# Side-chain substitutions in a minibinder against a MarR-family regulator

The target is a DNA-binding transcriptional regulator of the MarR family from Sphingobacteriaceae, possibly a single domain of the protein.

Target sequence: MKSTELTNFEDRDRNIYRILYVLDRALEEWFKKNFDFSTYPDFQFTYLSFFMRIGLSGISNSELAALTGVTKQGASRIVKKLVSYDLVKAEKSTSDARLSKLYLTESGKLFYKEMDELTNELLIEHIKVVGAKKYHATIDTLIELTHYYQIKGKK

The site is largely helical, with exposed hydrophobic side chains flanked by charged ones. The 94-residue binder meets it with β-strands and loops.

Starting binder: GVSLVVAIEKEDGEERLWVFTPWQSSTLKMKATSAVLKDNILTVSFEIFENGKKIAEATVEIDTSKPESTRTYEADGLTIKVIFKDNVAIIKPE

Predicted structure:
């Protein structure tokens, strides 16, 4: 990490869009340094969030769609990409024709385990850097802000 | 995956425990019922729910004098993995 300059973040810029953007990119770079994504060509960091929501128990298409603030084409494209990587498979429910359900493949389960382990390492690192009290309060605040916008709706 | 986290942090000369669940699942939830640190042994009791129904409960003990450890426990048909590192315990079903 020779070029990481977090200690040079002296400009106490409090612009929330910039802070979130910089942090998002830092997290992406952290994952890229700790895992070789070359097995998954064109893997986008946003895919990881959707993938981890499928989890070992699976998720319906309707539940996954509710998680996206993007077009249904965008959500469908991410799912197609994850299927093309052989990380995810779709199964249609015969008991409720409105539902099809996404599950992890065997390769998907291995990838999930690796990403879960890295995510746990990242959690420990964040607590180590800022302390448990501050970390907890920060995450609670972000959850409250996210919830505010979800309740406010879109249109 | 669903997990329960217990972090040990010194504040004003006293050790405090911070307990939270960093991961959400639509079907699985974990709830800590007790967390106590005494003589370097962190004892955590918790329940696991599936779709609102309790499916397991367990108590785990972590030797916090070691810099890190990984252990597994069996409870009510589930395998529970416990990871301890840098004063953070992560407890999760496999």
């Amino acid at each position: 990490m020779k070029s990481t300059e977090l200690t040079n973040f002296e400009d106490r810029d409090r612009n929330i869009y910039r802070i979130l953007y910089v942090l998002d990119r830092a997290l992406e770079e952290w994952f890229k340094k700790n895992f070789d994504f070359s097995t998954y060509p064109d893997f986008q960091f946003t895919y990881l969030s959707f993938f981890m929501r499928i989890g070992l128990s699976g998720i319906s298409n309707s539940e996954l769609a509710a998680l996206t603030g993007v077009t249904k084409q965008g959500a469908s494209r991410i799912v197609k990409k994850l299927v093309s990587y052989d990380l995810v498979k779709a199964e249609k429910s015969t008991s409720d024709a409105r539902l099809s359900k996404l599950y992890l493949t065997e390769s998907g389960k291995l990838f999930y385990k690796e990403m879960d382990e890295l995510t746990n390492e990242l959690l420990i690192e964040h607590i180590k850097v800022v302390g448990a009290k501050k970390y907890h309060a920060t995450i609670d605040t972000l959850i409250e802000l996210t919830h505010y916008y979800q309740i406010k709706g879109k249109k | 995956g669903v997990s329960l986290v217990v972090a040990i942090e010194k504040e004003d000369g006293e050790e405090r425990l911070w307990v939270f669940t960093p991961w959400q699942s639509s079907t699985l939830k974990m709830k800590a019922t007790s967390a106590v640190l005494k003589d370097n042994i962190l004892t955590v009791s918790f329940e696991i729910f599936e779709n609102g129904k309790k499916i397991a409960e367990a108590t785990v003990e972590i030797d916090t004098s070691k810099p890190e450890s990984t252990r597994t426990y069996e409870a009510d048909g589930l395998t529970i993995k416990v990871i301890f590192k840098d004063n953070v315990a992560i407890i999760k079903p496999e």

All structures and outcomes here are computed predictions, and no affinity has been measured. Each step introduces substitutions into the template, the best binder up to that point, and is judged against it.

## The charged rim and adjoining loops

Step 1 combines E11V, D86E and I90V. Binder Glu11 and Asp86 form salt bridges with target Lys133 and Lys128, respectively, while binder Ile90 rests on target Asn120 and Ile124. Together, the substitutions are expected to lower affinity. No reliable pose emerges, so loss of the Lys133 pairing is only one possible cause.

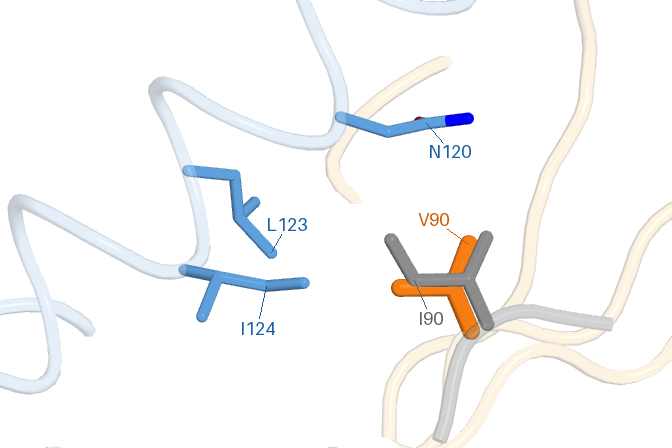
I90V near target Asn120, Leu123 and Ile124, with the old side chain gray, the new one orange and target residues blue. The close-ups each come from a single predicted structure, whose polar contacts are dashed; the discussion ignores those that don't recur across predictions.

Step 2 introduces G1F, V19S and W23H. The binder's Gly1 backbone hydrogen-bonds to target Tyr112 and Asp116, its Val19 grazes target His136, and its Trp23 lies against target Thr119. In this variant, the predicted interaction is weakened. Phe1 settles against target Gly55, Leu56 and Tyr112, and Ser19 remains marginal, but His23 makes no lasting contact. The smaller, more polar ring may be a poor replacement for tryptophan.

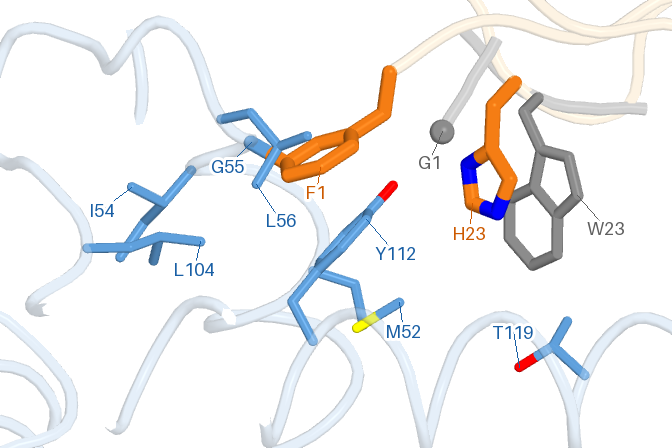
G1F and W23H with target residues including Gly55, Leu56, Tyr112 and Thr119.

Step 3 makes E11D, S26A and K85H. Besides the Lys133 partner Glu11, it replaces binder Ser26 and Lys85, which only brush target Glu63 and Ile124, respectively. The set yields a looser binder in the prediction. Its pose is too uncertain for contacts to explain why.

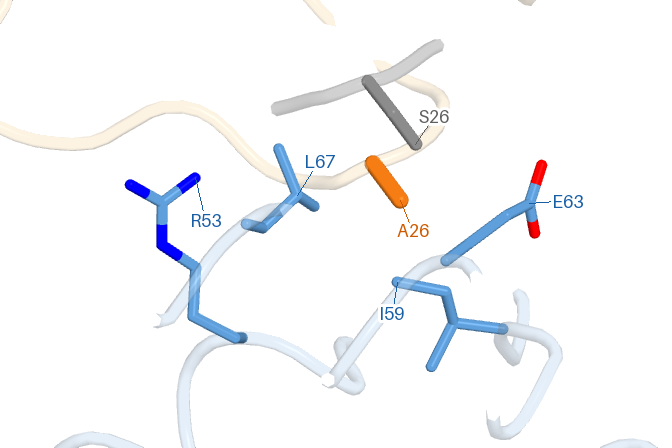
S26A with target Arg53, Ile59, Glu63 and Leu67.

Step 4 applies E11L, K85E and D86L, replacing both binder partners of the target lysines and reversing the charge beside target Ile124. The variant is predicted to be strongly affinity-lowering, and the starting design remains the template. There is no dependable pose, but leucine cannot form salt bridges, so losing both pairings is a plausible cause.

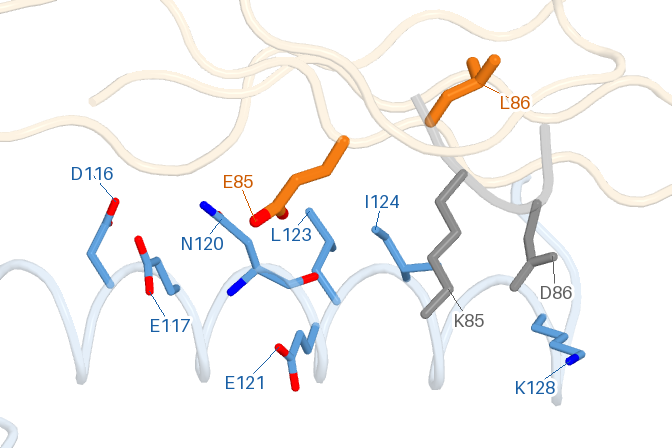
D86L and K85E laid onto the earlier pose, near target Asn120, Ile124 and Lys128.

## The strand face and neighboring loops

Step 5 brings together W18Y, S26P and T27S. Binder Trp18 lies on target Ala132, Lys133 and His136, while binder Ser26 and Thr27 skim target Glu63 and Ser57. Relative to the template, predicted binding improves, and all three substitutions carry forward. Tyr18 keeps the same partners, Pro26 packs against target Ile59 and Leu67, and Ser27 hydrogen-bonds to the target Gly58 backbone. Binder Ser3 and Val19 gain hydrogen bonds and Trp23 reaches target Ser49, although binder Val88 and Ile90 lose some packing. Proline may stiffen the loop while covering a hydrophobic patch, but its effect is not isolated.

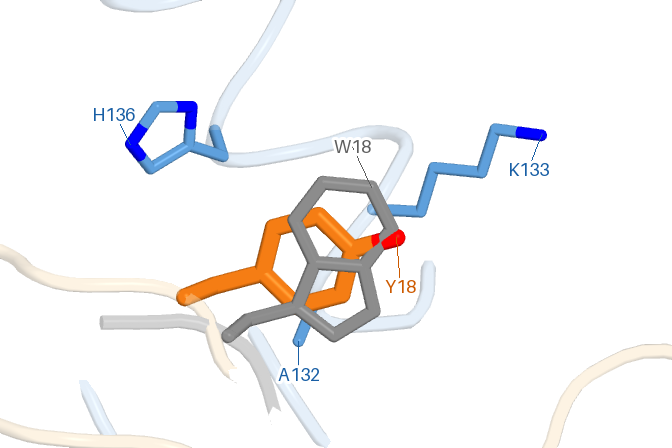
W18Y beside target Ala132, Lys133 and His136.

Step 6 is V2M, at a binder valine that scarcely reaches target Tyr112. Taken on its own, it appears to favor binding in the model, and it enters the template. Met2 lightly touches target Leu56, Tyr112 and Asp116, while binder Lys92 loses its salt bridge to Asp116. The longer, flexible side chain may fit this partly hydrophobic corner better, though such faint contacts are thin evidence.

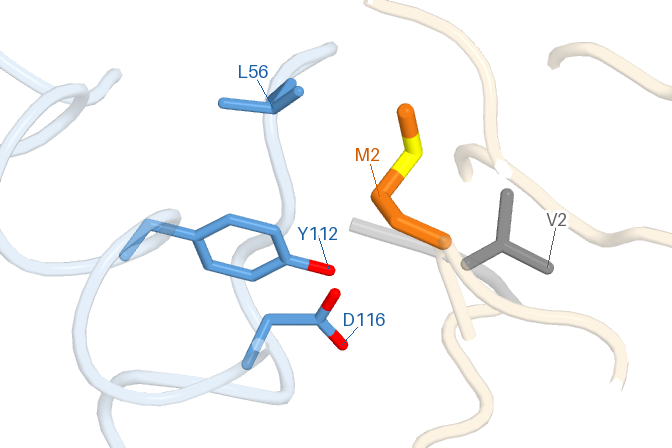
V2M near target Leu56, Tyr112 and Asp116.

Step 7 combines F20N, P22N and P26I. Binder Phe20 sits against target Leu123, Ile127, Tyr135 and His136. Binder Pro22 grazes target Thr119, Asn120 and Leu123, and binder Pro26 covers target Ile59 and Leu67. These substitutions are expected to reduce affinity. The pose shifts: Asn20 keeps only His136, now with a hydrogen bond, Asn22 stays marginal, and Ile26 keeps only Leu67. Binder Ser3 also loses its hydrogen bonds to target Asp116 and Asn120. A small amide probably cannot replace an aromatic ring on this hydrophobic surface, though removing the prolines may also matter.

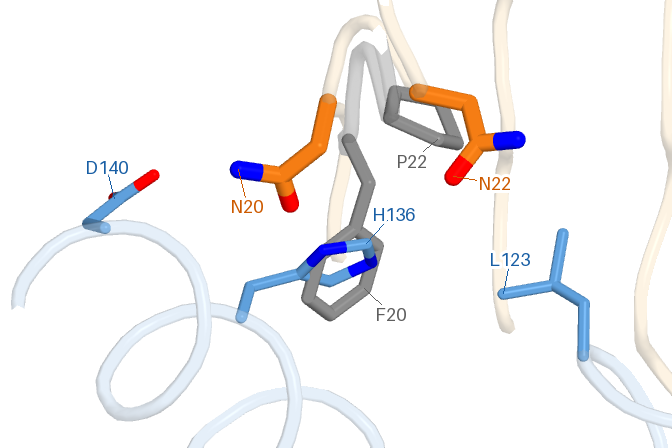
F20N and P22N near target Leu123, His136 and Asp140, with the old binder laid onto the new pose.

## The first strand and the Ser57 loop of the target

Step 8 introduces A7H, E11Q and E50R. Binder Ala7 lies at the edge of target Ile127 and Ala132, binder Glu11 leans on target Lys133, and binder Glu50 hydrogen-bonds to target Ser57. The modelled interaction is greatly weakened, with no trustworthy pose. Crowding by histidine or the loss of either carboxylate could be responsible.

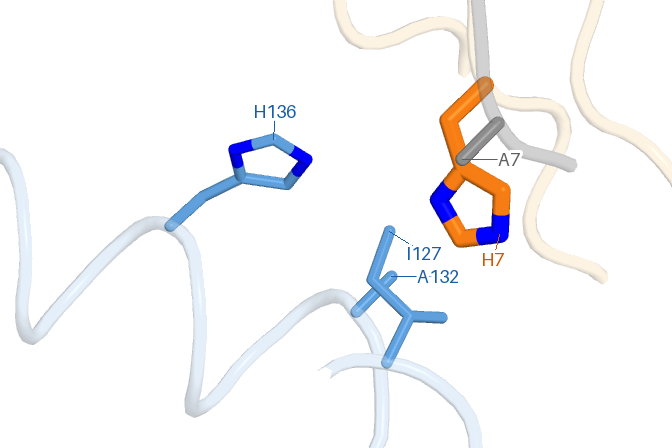
A7H with target Ile127, Ala132 and His136.

Step 9 makes E11D alone, shortening the binder side chain that rests on target Lys133. It yields a binder predicted to be about equivalent to the template, which is retained. Asp11 keeps the contact and forms a salt bridge. Either acid thus seems acceptable here, which suggests that the other substitutions mattered in step 3, although the template has since changed.

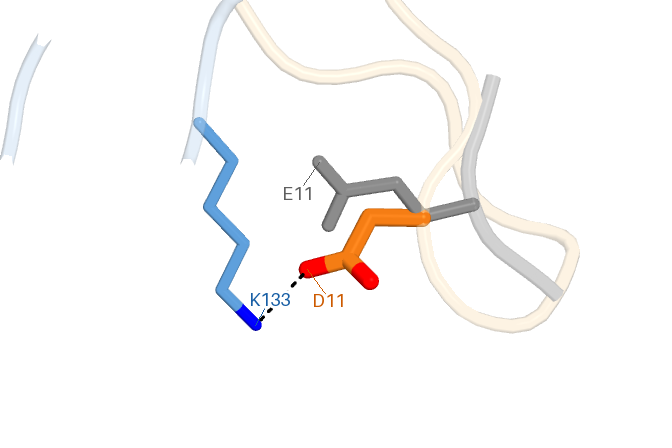
E11D beside target Lys133.

Step 10 applies Q24Y, L28I and D86G. The binder's Gln24 backbone hydrogen-bonds to target Arg53, its Leu28 contacts target Leu56, and its Asp86 pairs with target Lys128. The variant is predicted to be affinity-lowering. Tyr24 merely brushes Arg53, Ile28 just reaches target Ser57, and Gly86 loses contact. Each position gives up an interaction, so the cost may be shared.

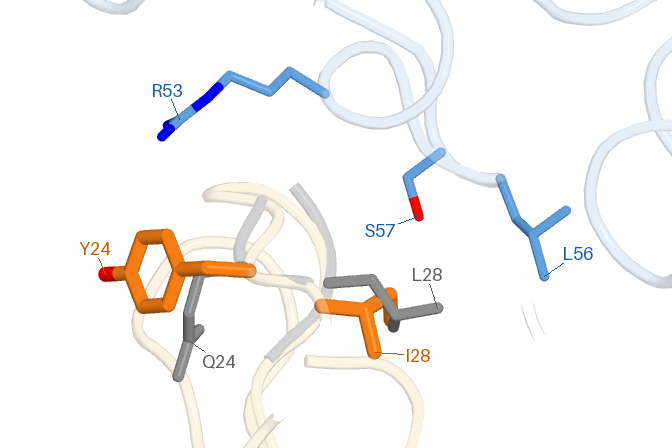
Q24Y and L28I near target Arg53, Leu56 and Ser57.

Step 11 is K10E, a charge reversal at a binder position with no persistent target contact. Predicted binding is essentially unchanged, and the template stays. Glu10 is likewise out of contact, probably because it points away from the target.

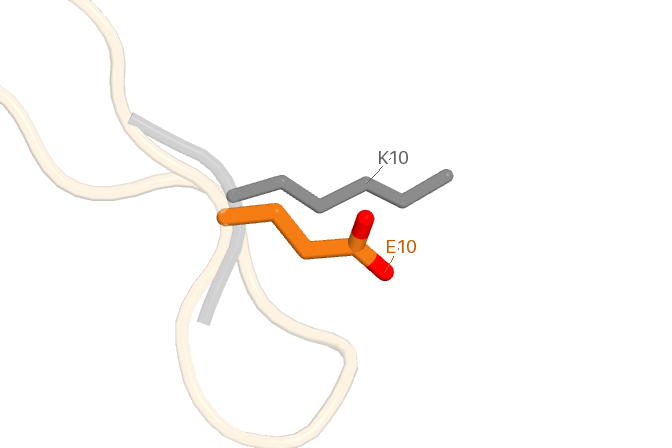
K10E, with no target residue close enough to draw.

Step 12 combines E9D, L28D and E94M. Binder Glu9 rests on target Gly131 and Ala132 and hydrogen-bonds to the backbone of Ala132 and Lys133. Binder Leu28 contacts target Leu56, and binder Glu94 grazes target Lys113. Taken together, the substitutions appear binding-neutral in the model and are not kept. Asp9 preserves the backbone bonds, and Met94 makes no steady contact. Asp28 hydrogen-bonds to target Leu56 and Ser57, perhaps offsetting the hydrogen bonds that binder Ser27 and Glu50 lose nearby.

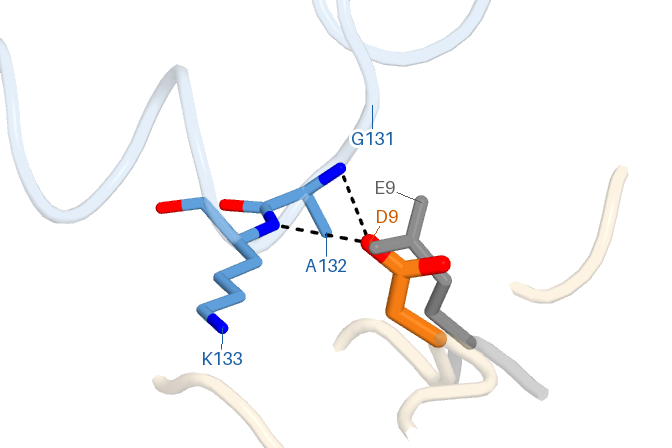
E9D with target Gly131, Ala132 and Lys133.

## The central helix and the binder periphery

Step 13 makes S3Y, I90T and E94N. Binder Ser3 hydrogen-bonds to target Asp116 and Asn120, binder Ile90 also touches Asn120, and binder Glu94 is barely within reach of target Lys113. The set is expected to lower affinity sharply. Tyr3 lies across Asp116 and Asn120 but hydrogen-bonds only to the Asn120 backbone. Thr90 bonds to Asn120 as well, and Asn94 is out of contact. Binder Trp23 and Ser27 lose hydrogen bonds, while Glu11 and Lys92 gain salt bridges. Tyrosine may be too bulky for the space that serine fills, displacing neighboring contacts.

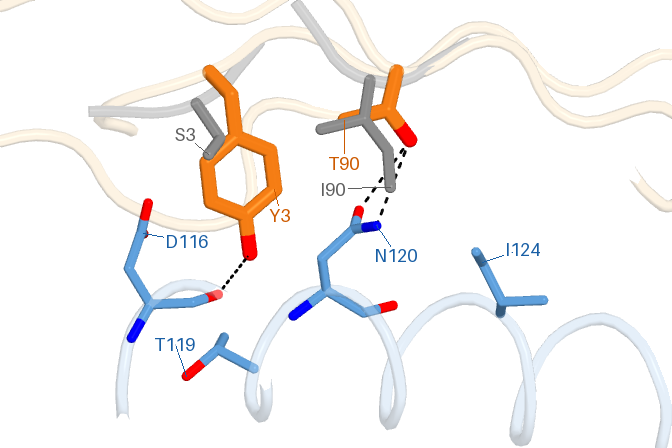
S3Y and I90T near target Asp116, Thr119, Asn120 and Ile124.

Step 14 introduces E15K, R16K and V36E, all at binder positions without steady target contact. The predicted interaction is strengthened, and the variant becomes the template. The new residues also stay clear of the target. Binder Glu11 regains its salt bridge to target Lys133, but that pairing brought no gain in step 9, so the contacts do not explain this result.

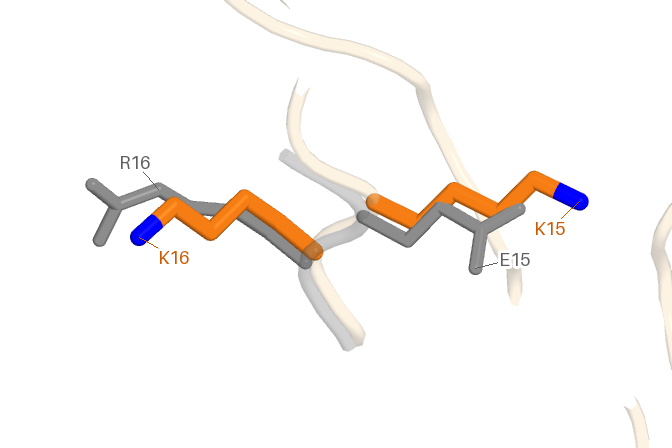
E15K and R16K, with no target residue close enough to draw.

Step 15 applies E11D, Y18W and N40G. Binder Glu11 pairs with target Lys133, binder Tyr18 covers target Ala132, Lys133 and His136, and binder Asn40 has no regular partner. The set yields a binder computed to match the template, which is retained. Asp11 and Trp18 keep the same contacts, and Gly40 makes none. The two aromatic residues seem interchangeable, pointing to the loop substitutions as the likelier source of the gain in step 5.

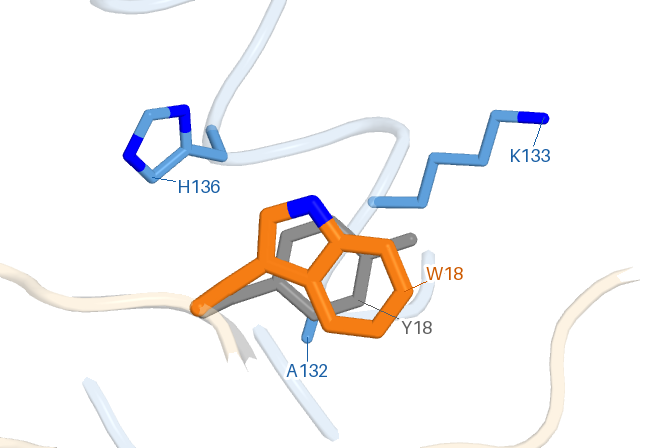
Y18W against target Ala132, Lys133 and His136.

## The interface as a whole

The best design is that of step 14, carrying V2M, E15K, R16K, W18Y, S26P, T27S and V36E. Its interface is confidently modelled, and it is predicted to bind far better than the starting design.

Final binder: GMSLVVAIEKEDGEKKLYVFTPWQSPSLKMKATSAELKDNILTVSFEIFENGKKIAEATVEIDTSKPESTRTYEADGLTIKVIFKDNVAIIKPE

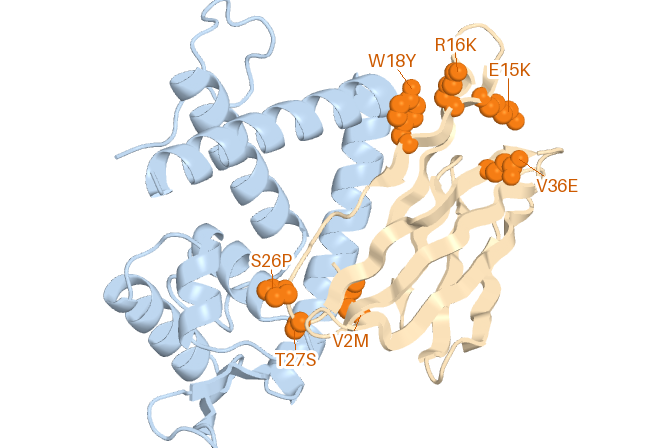
The final complex, with the target pale blue, the binder pale orange and side chains that differ from the start as orange spheres.

The predictions favor a hydrophobic center in the binder: Phe20 against target Leu123, Ile127 and Tyr135, supported by Val5, Val88 and Ile90, with tyrosine or tryptophan at position 18. Binder Trp23 covers target Leu48, Met52 and Thr119, binder Pro26 covers target Ile59 and Leu67, and binder Met2 packs against target Leu56 and Tyr112.

Around this center, the favored binder has a small hydrogen-bonding residue at position 3 for target Asp116 and Asn120, and polar partners for the loop around target Ser57. It also has acids at position 9 for the target backbone, position 11 for target Lys133 and position 86 for target Lys128. Aspartate appears to serve as well as glutamate at 9 and 11.

The changes to avoid in the binder are loss of the acid at 11 or 86, smaller polar residues at 20 or 23, and bulk at 3 or 7. Each was seen only alongside other substitutions, so these cautions remain inferences.